Researcher: Which surface of the target does the binder cover?

Modeller: It covers a patch near the N-terminus of TsaE, a tRNA threonylcarbamoyladenosine biosynthesis protein from Bacteroidota. The patch comprises a strand, the loop and helix that follow it, and part of a strand near the C-terminus.

Researcher: The target sequence is MPRQAYICHEESGLLSVAKNILNTCNSVRIFALYGDLGAGKTTLVKDFCKALGVAEPVSSPTFSLINEYAFPGGWVYHFDFYRIKREEEAYDIGVDEYFDSDHYSFIEWPERIPSLLPPEAAEIHLTVLPDDSRRIELIY

The starting design, a 71-residue minibinder, is EVILIVDLSIEKLDNGIWQANAYLYLSDGKSEEDEEPVAIFESTKDKLIEAVLSYIKAFAKERGVTKFKIV

Predicted complex (target, then binder):
Amino acid sequence: MPRQAYICHEESGLLSVAKNILNTCNSVRIFALYGDLGAGKTTLVKDFCKALGVAEPVSSPTFSLINEYAFPGGWVYHFDFYRIKREEEAYDIGVDEYFDSDHYSFIEWPERIPSLLPPEAAEIHLTVLPDDSRRIELIY
Amino acid sequence: EVILIVDLSIEKLDNGIWQANAYLYLSDGKSEEDEEPVAIFESTKDKLIEAVLSYIKAFAKERGVTKFKIV
């Protein structure tokens, strides 16, 4: 699987990272974001949404597990599975229909839904480095 | 002696952000797992150069390599 690494120290660089990933993965619609709490997953999703042209404010879903945003190219679905107790909770909201829609899906905590994650999903791994910079690894 | 080769380009993007594209590989060419494409983004050229050098040094250290060459 192809791999691309990204490094930046400042949040201002993350938008450029998001644009680069979307351009590199122009046929990919499903992105699984891995990383510890506080690694910057929600911030990166906000930058993906900005790069796609989402006009409304973006925040991580809470109780609903998913937020939906319109943009000129269709829809962006932002999932956060941090709080689910069982994978069946994601199944019950119909994640398979979202993943099959050909709209964008950005998934935080995809390790909570291992059997539901499509094999065509690109993986994004965020790591905080010792100097407080971010390493973002794209596997696609 | 095995050294780290860094194929490096640097540019300023239209939005004012500085980007480096680097491809890192070992001079003996024996392992694909020691090859890495990386893009680094920083707000200034000085910060970008510092980040590139820091990344190269860390990458070399993890592989037990003490010297590198930028091409």
């Amino acid at each position: 699987m192809p791999r691309q690494a990204y490094i930046c120290h400042e949040e201002s660089g993350l938008l450029s990272v998001a644009k680069n990933i979307l351009n590199t993965c122009n046929s990919v619609r499903i992105f699984a974001l891995y990383g510890d709490l506080g690694a910057g997953k929600t911030t990166l999703v906000k930058d993906f949404c900005k790069a796609l042209g989402v006009a409304e404010p973006v925040s991580s879903p809470t109780f609903s597990l998913i937020n939906e945003y319109a943009f000129p190219g269709g829809w962006v679905y932002h999932f956060d599975f941090y709080r689910i107790k069982r994978e069946e909770e994601a199944y019950d909201i119909g994640v398979d229909e979202y993943f099959d829609s050909d709209h964008y899906s950005f998934i935080e905590w995809p390790e909570r839904i291992p059997s539901l994650l499509p094999p065509e999903a690109a993986e994004i791994h965020l790591t905080v480095l010792p100097d407080d910079s971010r390493r973002i690894e794209l596997i696609y | 002696e095995v050294i780290l080769i860094v194929d490096l380009s640097i540019e300023k993007l239209d939005n004012g952000i500085w980007q480096a594209n680097a491809y890192l590989y070992l001079s003996d060419g024996k392992s694909e797992e020691d090859e890495e494409p990386v893009a680094i983004f920083e707000s200034t050229k000085d910060k970008l150069i510092e980040a590139v050098l820091s990344y190269i040094k860390a990458f070399a250290k993890e592989r037990g390599v003490t010297k590198f060459k930028i091409v």

How do they fit together?

Modeller: The binder's third strand pairs backbone to backbone with target Ala5 and Ile7. Binder Phe41 rests against target Tyr6, Ser16 and Val17, while the binder's helix reaches target Ile7, Glu10 and Arg135. All structures here, and every verdict on whether binding rises, falls or holds, come from computation rather than measurement.

Researcher: Each candidate carries substitutions in the binder and is compared with the working design, the best so far. What happens with isoleucine 40 to tyrosine and serine 54 to alanine?

Modeller: Predicted affinity decreases. Tyr40, in the pairing strand, lies against target Ile7 as isoleucine does, and helix position 54 has no steady target contact either way. However, binder Tyr55 loses both its packing on Ile7 and its hydrogen bond to target Arg135. The larger ring may crowd it aside.

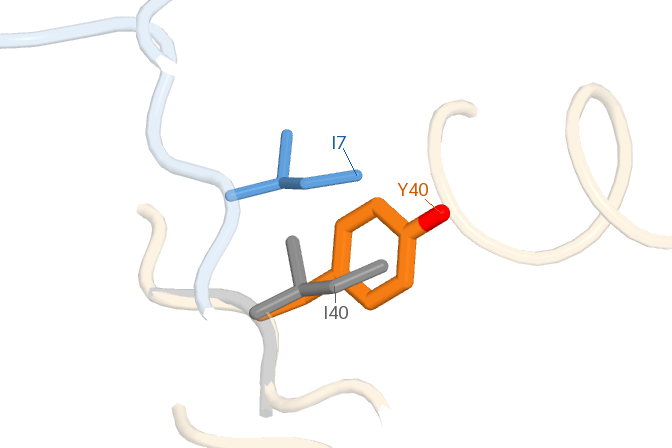
Isoleucine 40 to tyrosine beside target Ile7, with the old side chain gray, the new one orange and target residues blue. Throughout, dashed lines are the polar contacts of just the one model drawn; the description keeps to bonds found in a majority of the models.

Researcher: What about valine 38 to isoleucine with lysine 47 to glutamate?

Modeller: The modelled interface deteriorates. In the strand, Ile38 reaches target Ile7 as well as Ala5. In the helix, though, the salt bridge from Lys47 to target Glu10 gives way to two neighbouring negative charges, and binder Ser43 loses its backbone hydrogen bond to Glu10. Repulsion plausibly outweighs the added packing.

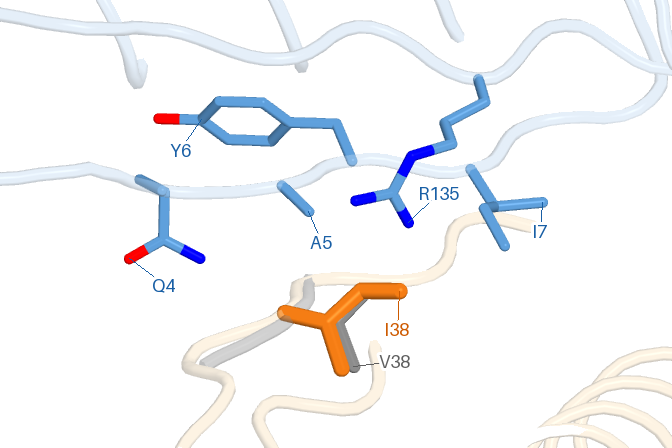
Valine 38 to isoleucine, with target Ala5, Tyr6 and Ile7.

Researcher: And proline 37 to leucine with phenylalanine 41 to glutamine, both in the third strand?

Modeller: This pair lowers predicted affinity. Leu37 still pairs with target Ala5 but lacks proline's backbone hydrogen bond to Gln4. Gln41 hydrogen-bonds to target Ser16 and touches Cys8 and Gly13, giving up the ring's packing on Tyr6, Ser16 and Val17. A polar amide is probably poor cover for that largely hydrophobic patch. Binder Glu36 also loses its salt bridge to target Arg135.

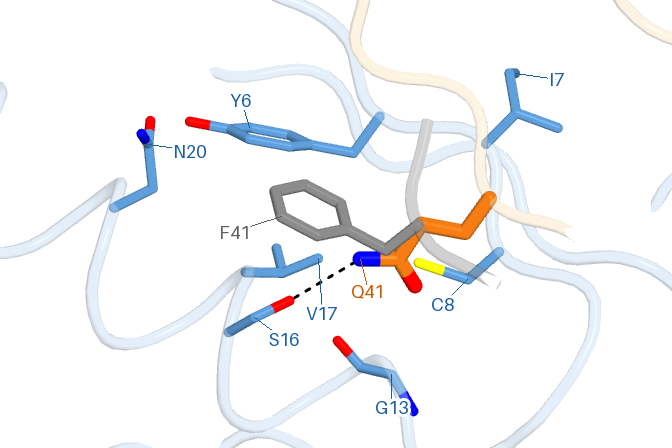
Phenylalanine 41 to glutamine, with target Tyr6, Cys8, Gly13, Ser16 and Val17.

Researcher: How does glutamate 42 to threonine fare alongside serine 43 to glycine?

Modeller: Predicted affinity decreases sharply, and the binder has no dependable placement. In the working design, Glu42 ends the strand and hydrogen-bonds to target His9, while Ser43 in the following loop bonds to target Glu10. Glycine removes a hydroxyl and may loosen that loop, but this candidate cannot separate the two effects.

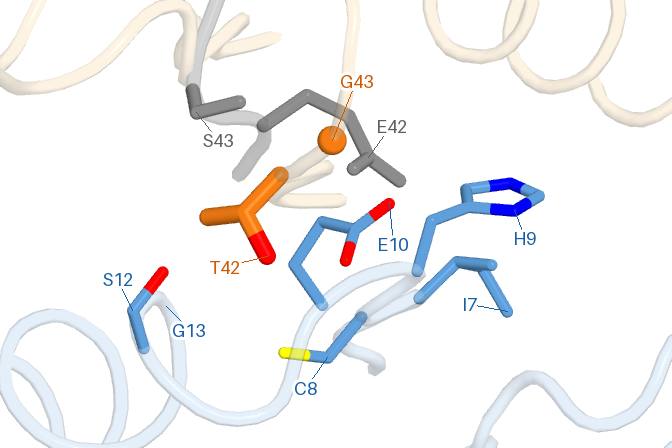
Glutamate 42 to threonine and serine 43 to glycine, near target His9, Glu10 and Ser12.

Researcher: Suppose we take glutamate 42 to lysine and alanine 51 to glutamine.

Modeller: The modelled interface deteriorates greatly. Lysine might seem to suit nearby target Glu10, but it replaces the glutamate bonded to target His9, and glutamine adds polar bulk where helix residue Ala51 just grazes that histidine. With no trustworthy arrangement of the complex, the cause stays open.

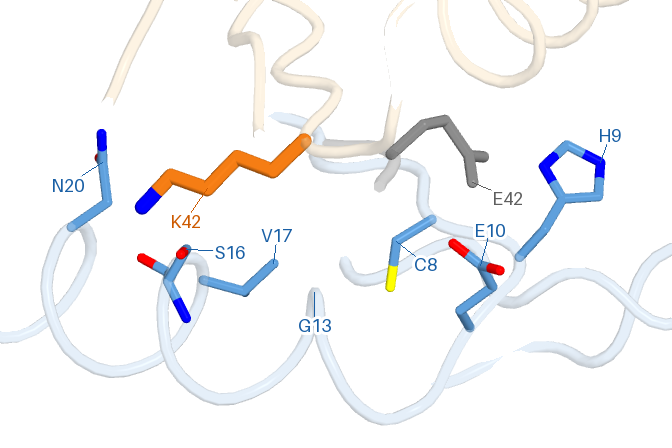
Glutamate 42 to lysine, laid onto the earlier design's pose, near target Cys8, His9 and Glu10.

Researcher: What comes of aspartate 7 to glutamate with glutamate 42 to threonine?

Modeller: Predicted affinity increases, and this becomes the working design. Binder position 7, in the first strand, makes no lasting target contact with either residue. Thr42 gives up the hydrogen bonds to target His9 but still packs there, and removes a negative charge beside target Glu10. Binder Phe41 gains backbone pairing with His9, Ala51 settles against His9, and Ser43 against Glu10. Threonine favors strands and may help this end sit closer. Its presence here suggests that the earlier collapse depended on Gly43.

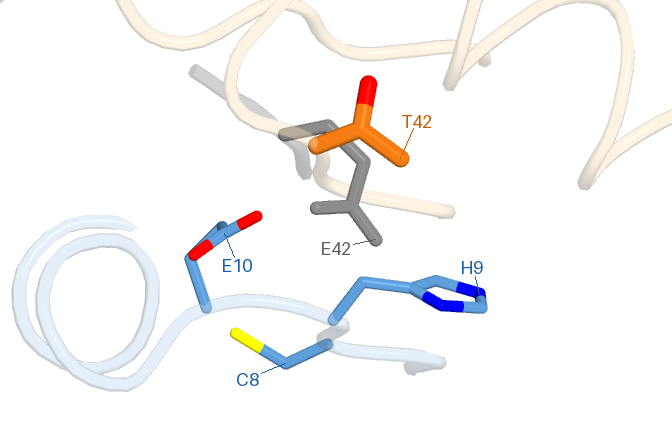
Glutamate 42 to threonine, beside target Cys8, His9 and Glu10.

Researcher: From that design, what about isoleucine 40 to tyrosine with tyrosine 55 to isoleucine?

Modeller: There is a large decrease in predicted affinity, with no reliable docking. Both original residues pack on target Ile7, and Tyr55 also hydrogen-bonds to target Arg135. Exchanging them preserves composition, but probably not the shape that fits around Ile7.

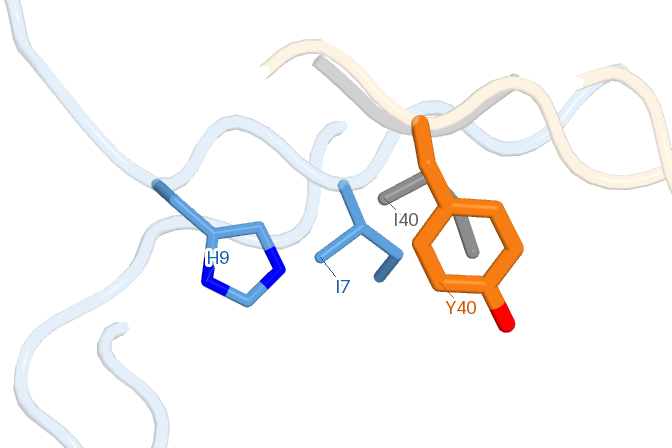
Isoleucine 40 to tyrosine, near target Ile7 and His9.

Researcher: And proline 37 to aspartate with isoleucine 40 to tyrosine?

Modeller: The modelled interface deteriorates severely, leaving the binder's position uncertain. The working design has Pro37 against target Gln4 and Ile40 against target Ile7. Aspartate is a poor strand former and tyrosine adds bulk, so either could disturb the pairing.

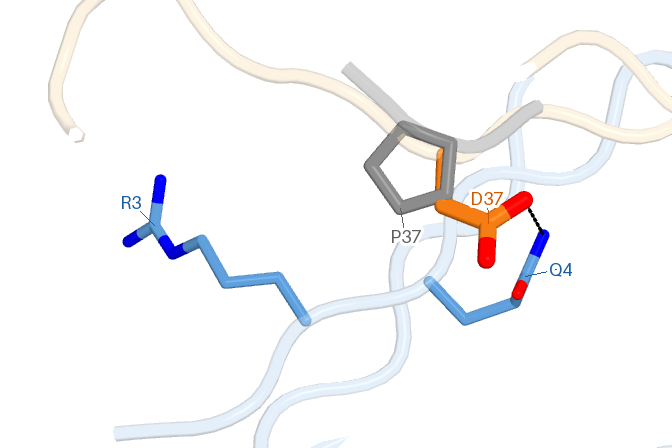
Proline 37 to aspartate, near target Arg3 and Gln4.

Researcher: What do proline 37 to phenylalanine and serine 43 to tyrosine do?

Modeller: Together they decrease predicted affinity steeply. Large rings replace compact residues at both ends of the paired segment, where Pro37 meets target Gln4 and Ser43 hydrogen-bonds to target Glu10. Crowding is conceivable, but no convincing complex emerges to show it.

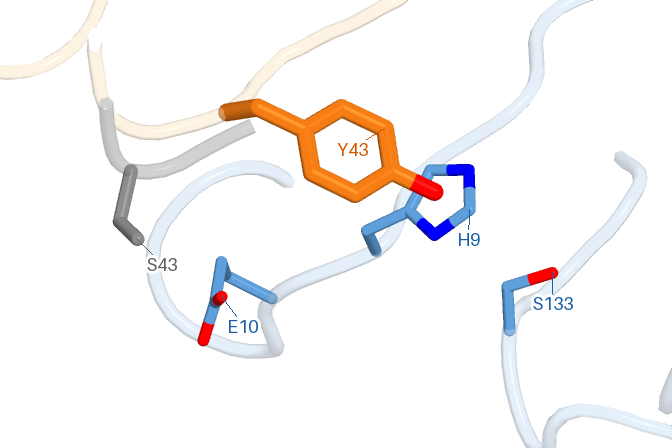
Serine 43 to tyrosine, laid onto the earlier design's pose, near target His9, Glu10 and Ser133.

Researcher: How about glutamate 36 to leucine and valine 38 to tyrosine?

Modeller: The modelled interface deteriorates markedly, and the binding geometry is unresolved. Leucine cannot keep the salt bridge from Glu36 to target Arg135, and tyrosine may be too large where Val38 meets target Ala5. Either strand substitution could be responsible.

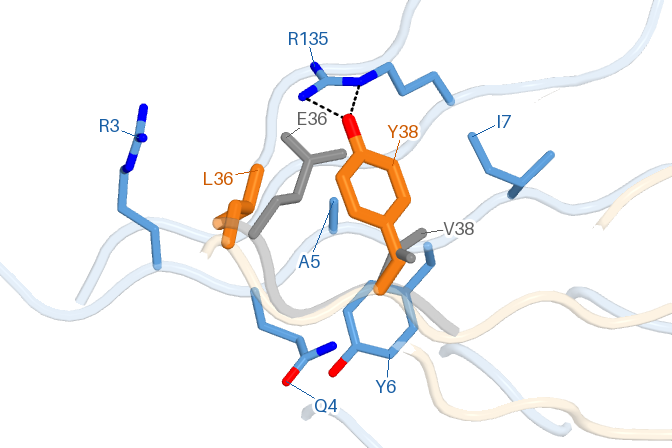
Glutamate 36 to leucine and valine 38 to tyrosine, with target Ala5, Ile7 and Arg135.

Researcher: Consider alanine 39 to arginine with isoleucine 40 to valine.

Modeller: Predicted affinity decreases by a wide margin. Arg39 keeps the backbone pairing with target Ala5 and Ile7, stays on Tyr6 and extends to Asn20. Val40 still touches target Ile7, though with less hydrophobic bulk. Binder Ser43 stops packing on target Glu10, but other contacts appear, and these changes do not explain so large a loss.

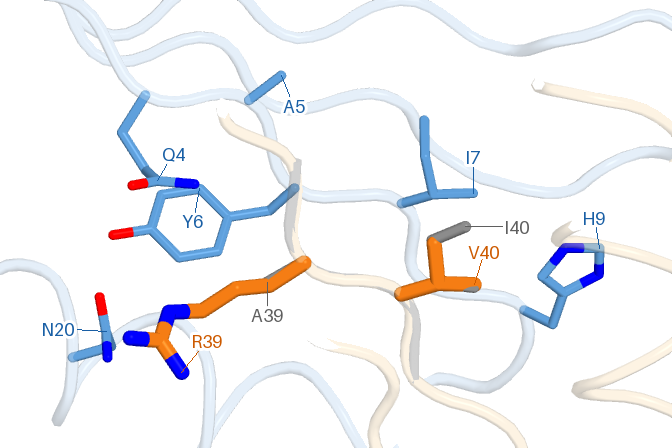
Alanine 39 to arginine and isoleucine 40 to valine, with target Tyr6, Ile7 and Asn20.

Researcher: What follows from proline 37 to asparagine and tyrosine 55 to histidine?

Modeller: The modelled interface improves, so both carry forward into the working design. Asn37 keeps the pairing with target Ala5 while losing proline's contacts with Gln4. His55 stays on target Ile7 without the hydrogen bond to Arg135, and binder Val38 now reaches Ile7 too. A smaller ring and a freer backbone may let the strand settle, though the contacts alone hardly account for the gain.

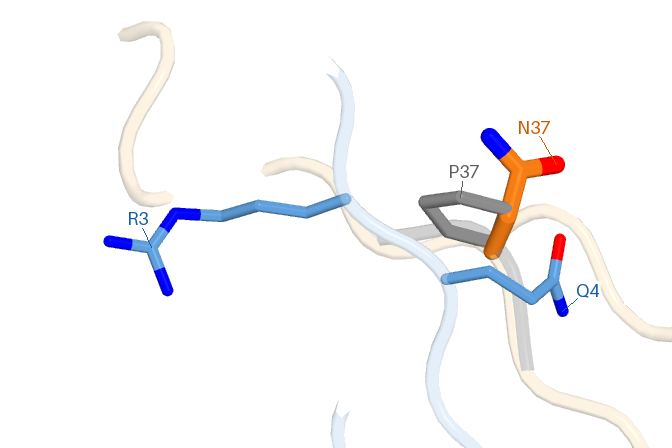
Proline 37 to asparagine, near target Arg3 and Gln4.

Researcher: And asparagine 15 to threonine with glutamine 19 to tyrosine?

Modeller: Here predicted affinity decreases. Loop residue Asn15 hydrogen-bonds to target Ser16, whereas the shorter threonine holds no steady contact. In the second strand, Gln19 only brushes target Asn20, and tyrosine finds no partner. Binder Phe41 also comes off target Tyr6. New contacts with target Pro2 and Arg3 apparently do not compensate.

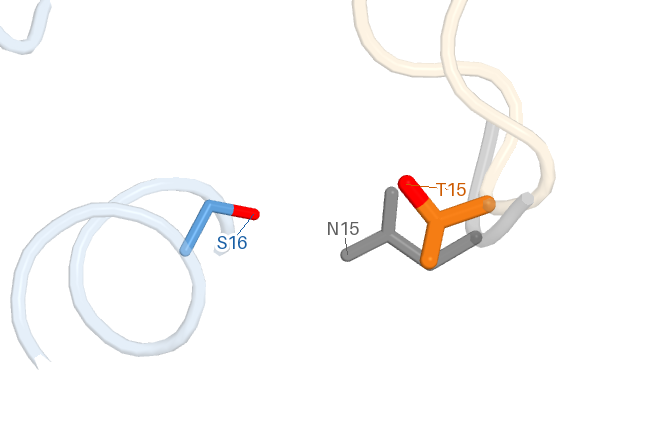
Asparagine 15 to threonine, beside target Ser16.

Researcher: What about alanine 39 to glutamine with isoleucine 40 to tyrosine?

Modeller: That combination makes the modelled interface deteriorate. Gln39 adds packing on target Gln4 and a hydrogen bond to Asn20, and Tyr40 remains on target Ile7. Yet binder Phe41 loses its backbone pairing with Ile7, and binder Asn15 its bond to target Ser16. The larger side chains may gain contacts at the expense of the strand's fit.

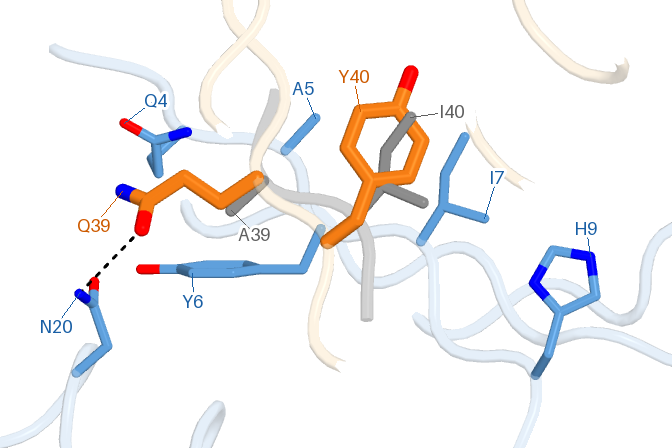
Alanine 39 to glutamine and isoleucine 40 to tyrosine, with target Gln4, Tyr6, Ile7 and Asn20.

Researcher: How does alanine 39 to aspartate with lysine 47 to tyrosine compare?

Modeller: It decreases predicted affinity. Asp39 keeps alanine's contacts but puts a charge against target Tyr6, which may be costly. Tyr47 packs on and hydrogen-bonds to target His9 in place of the salt bridge to Glu10, and binder Ser43 loses its backbone bond to Glu10.

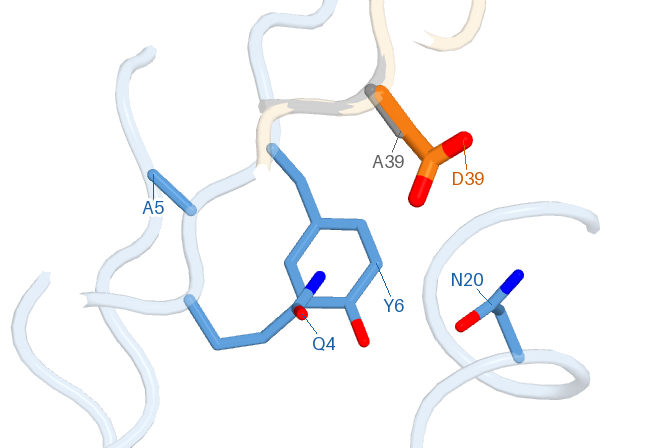
Alanine 39 to aspartate, with target Ala5, Tyr6 and Asn20.

Researcher: And serine 43 to aspartate with alanine 51 to isoleucine?

Modeller: Predicted affinity increases, making this the working design. Asp43 keeps the backbone hydrogen bond to target Glu10, packs against it and adds a hydrogen bond to target Ser12, despite bringing like charges close. Ile51 offers target His9 more hydrophobic surface than alanine. Binder Lys47 trades its Glu10 salt bridge for packing on His9, which binder Thr42 leaves. The Ser12 bond, the fuller cover of His9, or both may explain the gain.

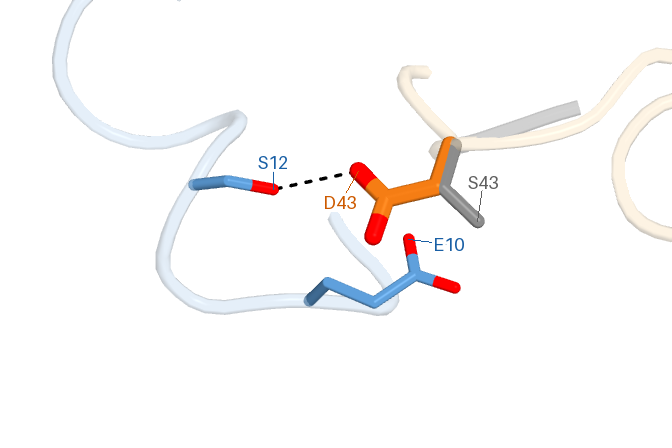
Serine 43 to aspartate, beside target Glu10 and Ser12.

Researcher: Which design is best overall?

Modeller: That one, carrying Glu7, Asn37, Thr42, Asp43, Ile51 and His55. Its modelled interface is confidently placed and greatly improved over the start. Its sequence is EVILIVELSIEKLDNGIWQANAYLYLSDGKSEEDEENVAIFTDTKDKLIEIVLSHIKAFAKERGVTKFKIV

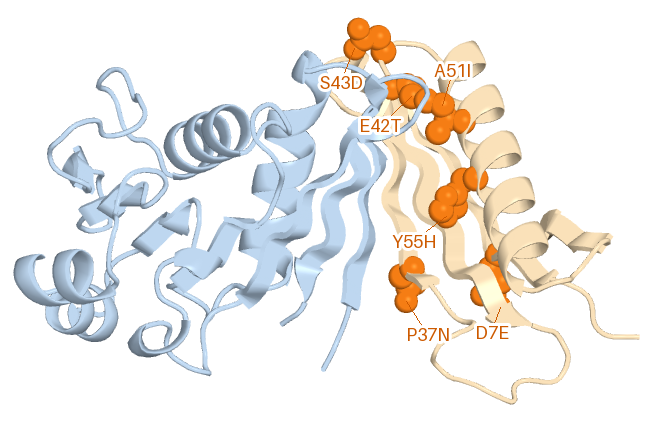
The whole final complex, with the target pale blue, the binder pale orange and side chains that differ from the start as orange spheres.

Researcher: What does this target want from a binder?

Modeller: The predictions favor a strand whose backbone pairs with target Ala5, Ile7 and His9 through binder positions 37, 39 and 41. Along it, they favor small Ala39 against target Tyr6, branched hydrophobic Val38 and Ile40 on target Ile7, and aromatic Phe41 over target Ser16 and Val17. Binder His55 adds a compact ring at Ile7, while Lys47 and Ile51 cover His9. At the edges, the preferred polar links run from binder Glu36 to target Arg135, Asn15 to target Ser16, and Asp43 to target Glu10 and Ser12, with uncharged Thr42 alongside.

The predictions disfavor candidates with tyrosine at binder position 38 or 40, longer or charged residues at 39, glutamine at 41, glycine or tyrosine at 43, or glutamate at 47. Because substitutions come in pairs, these preferences are inferences. Across them, preserving the strand pairing and its close fit appears to matter more than adding contacts.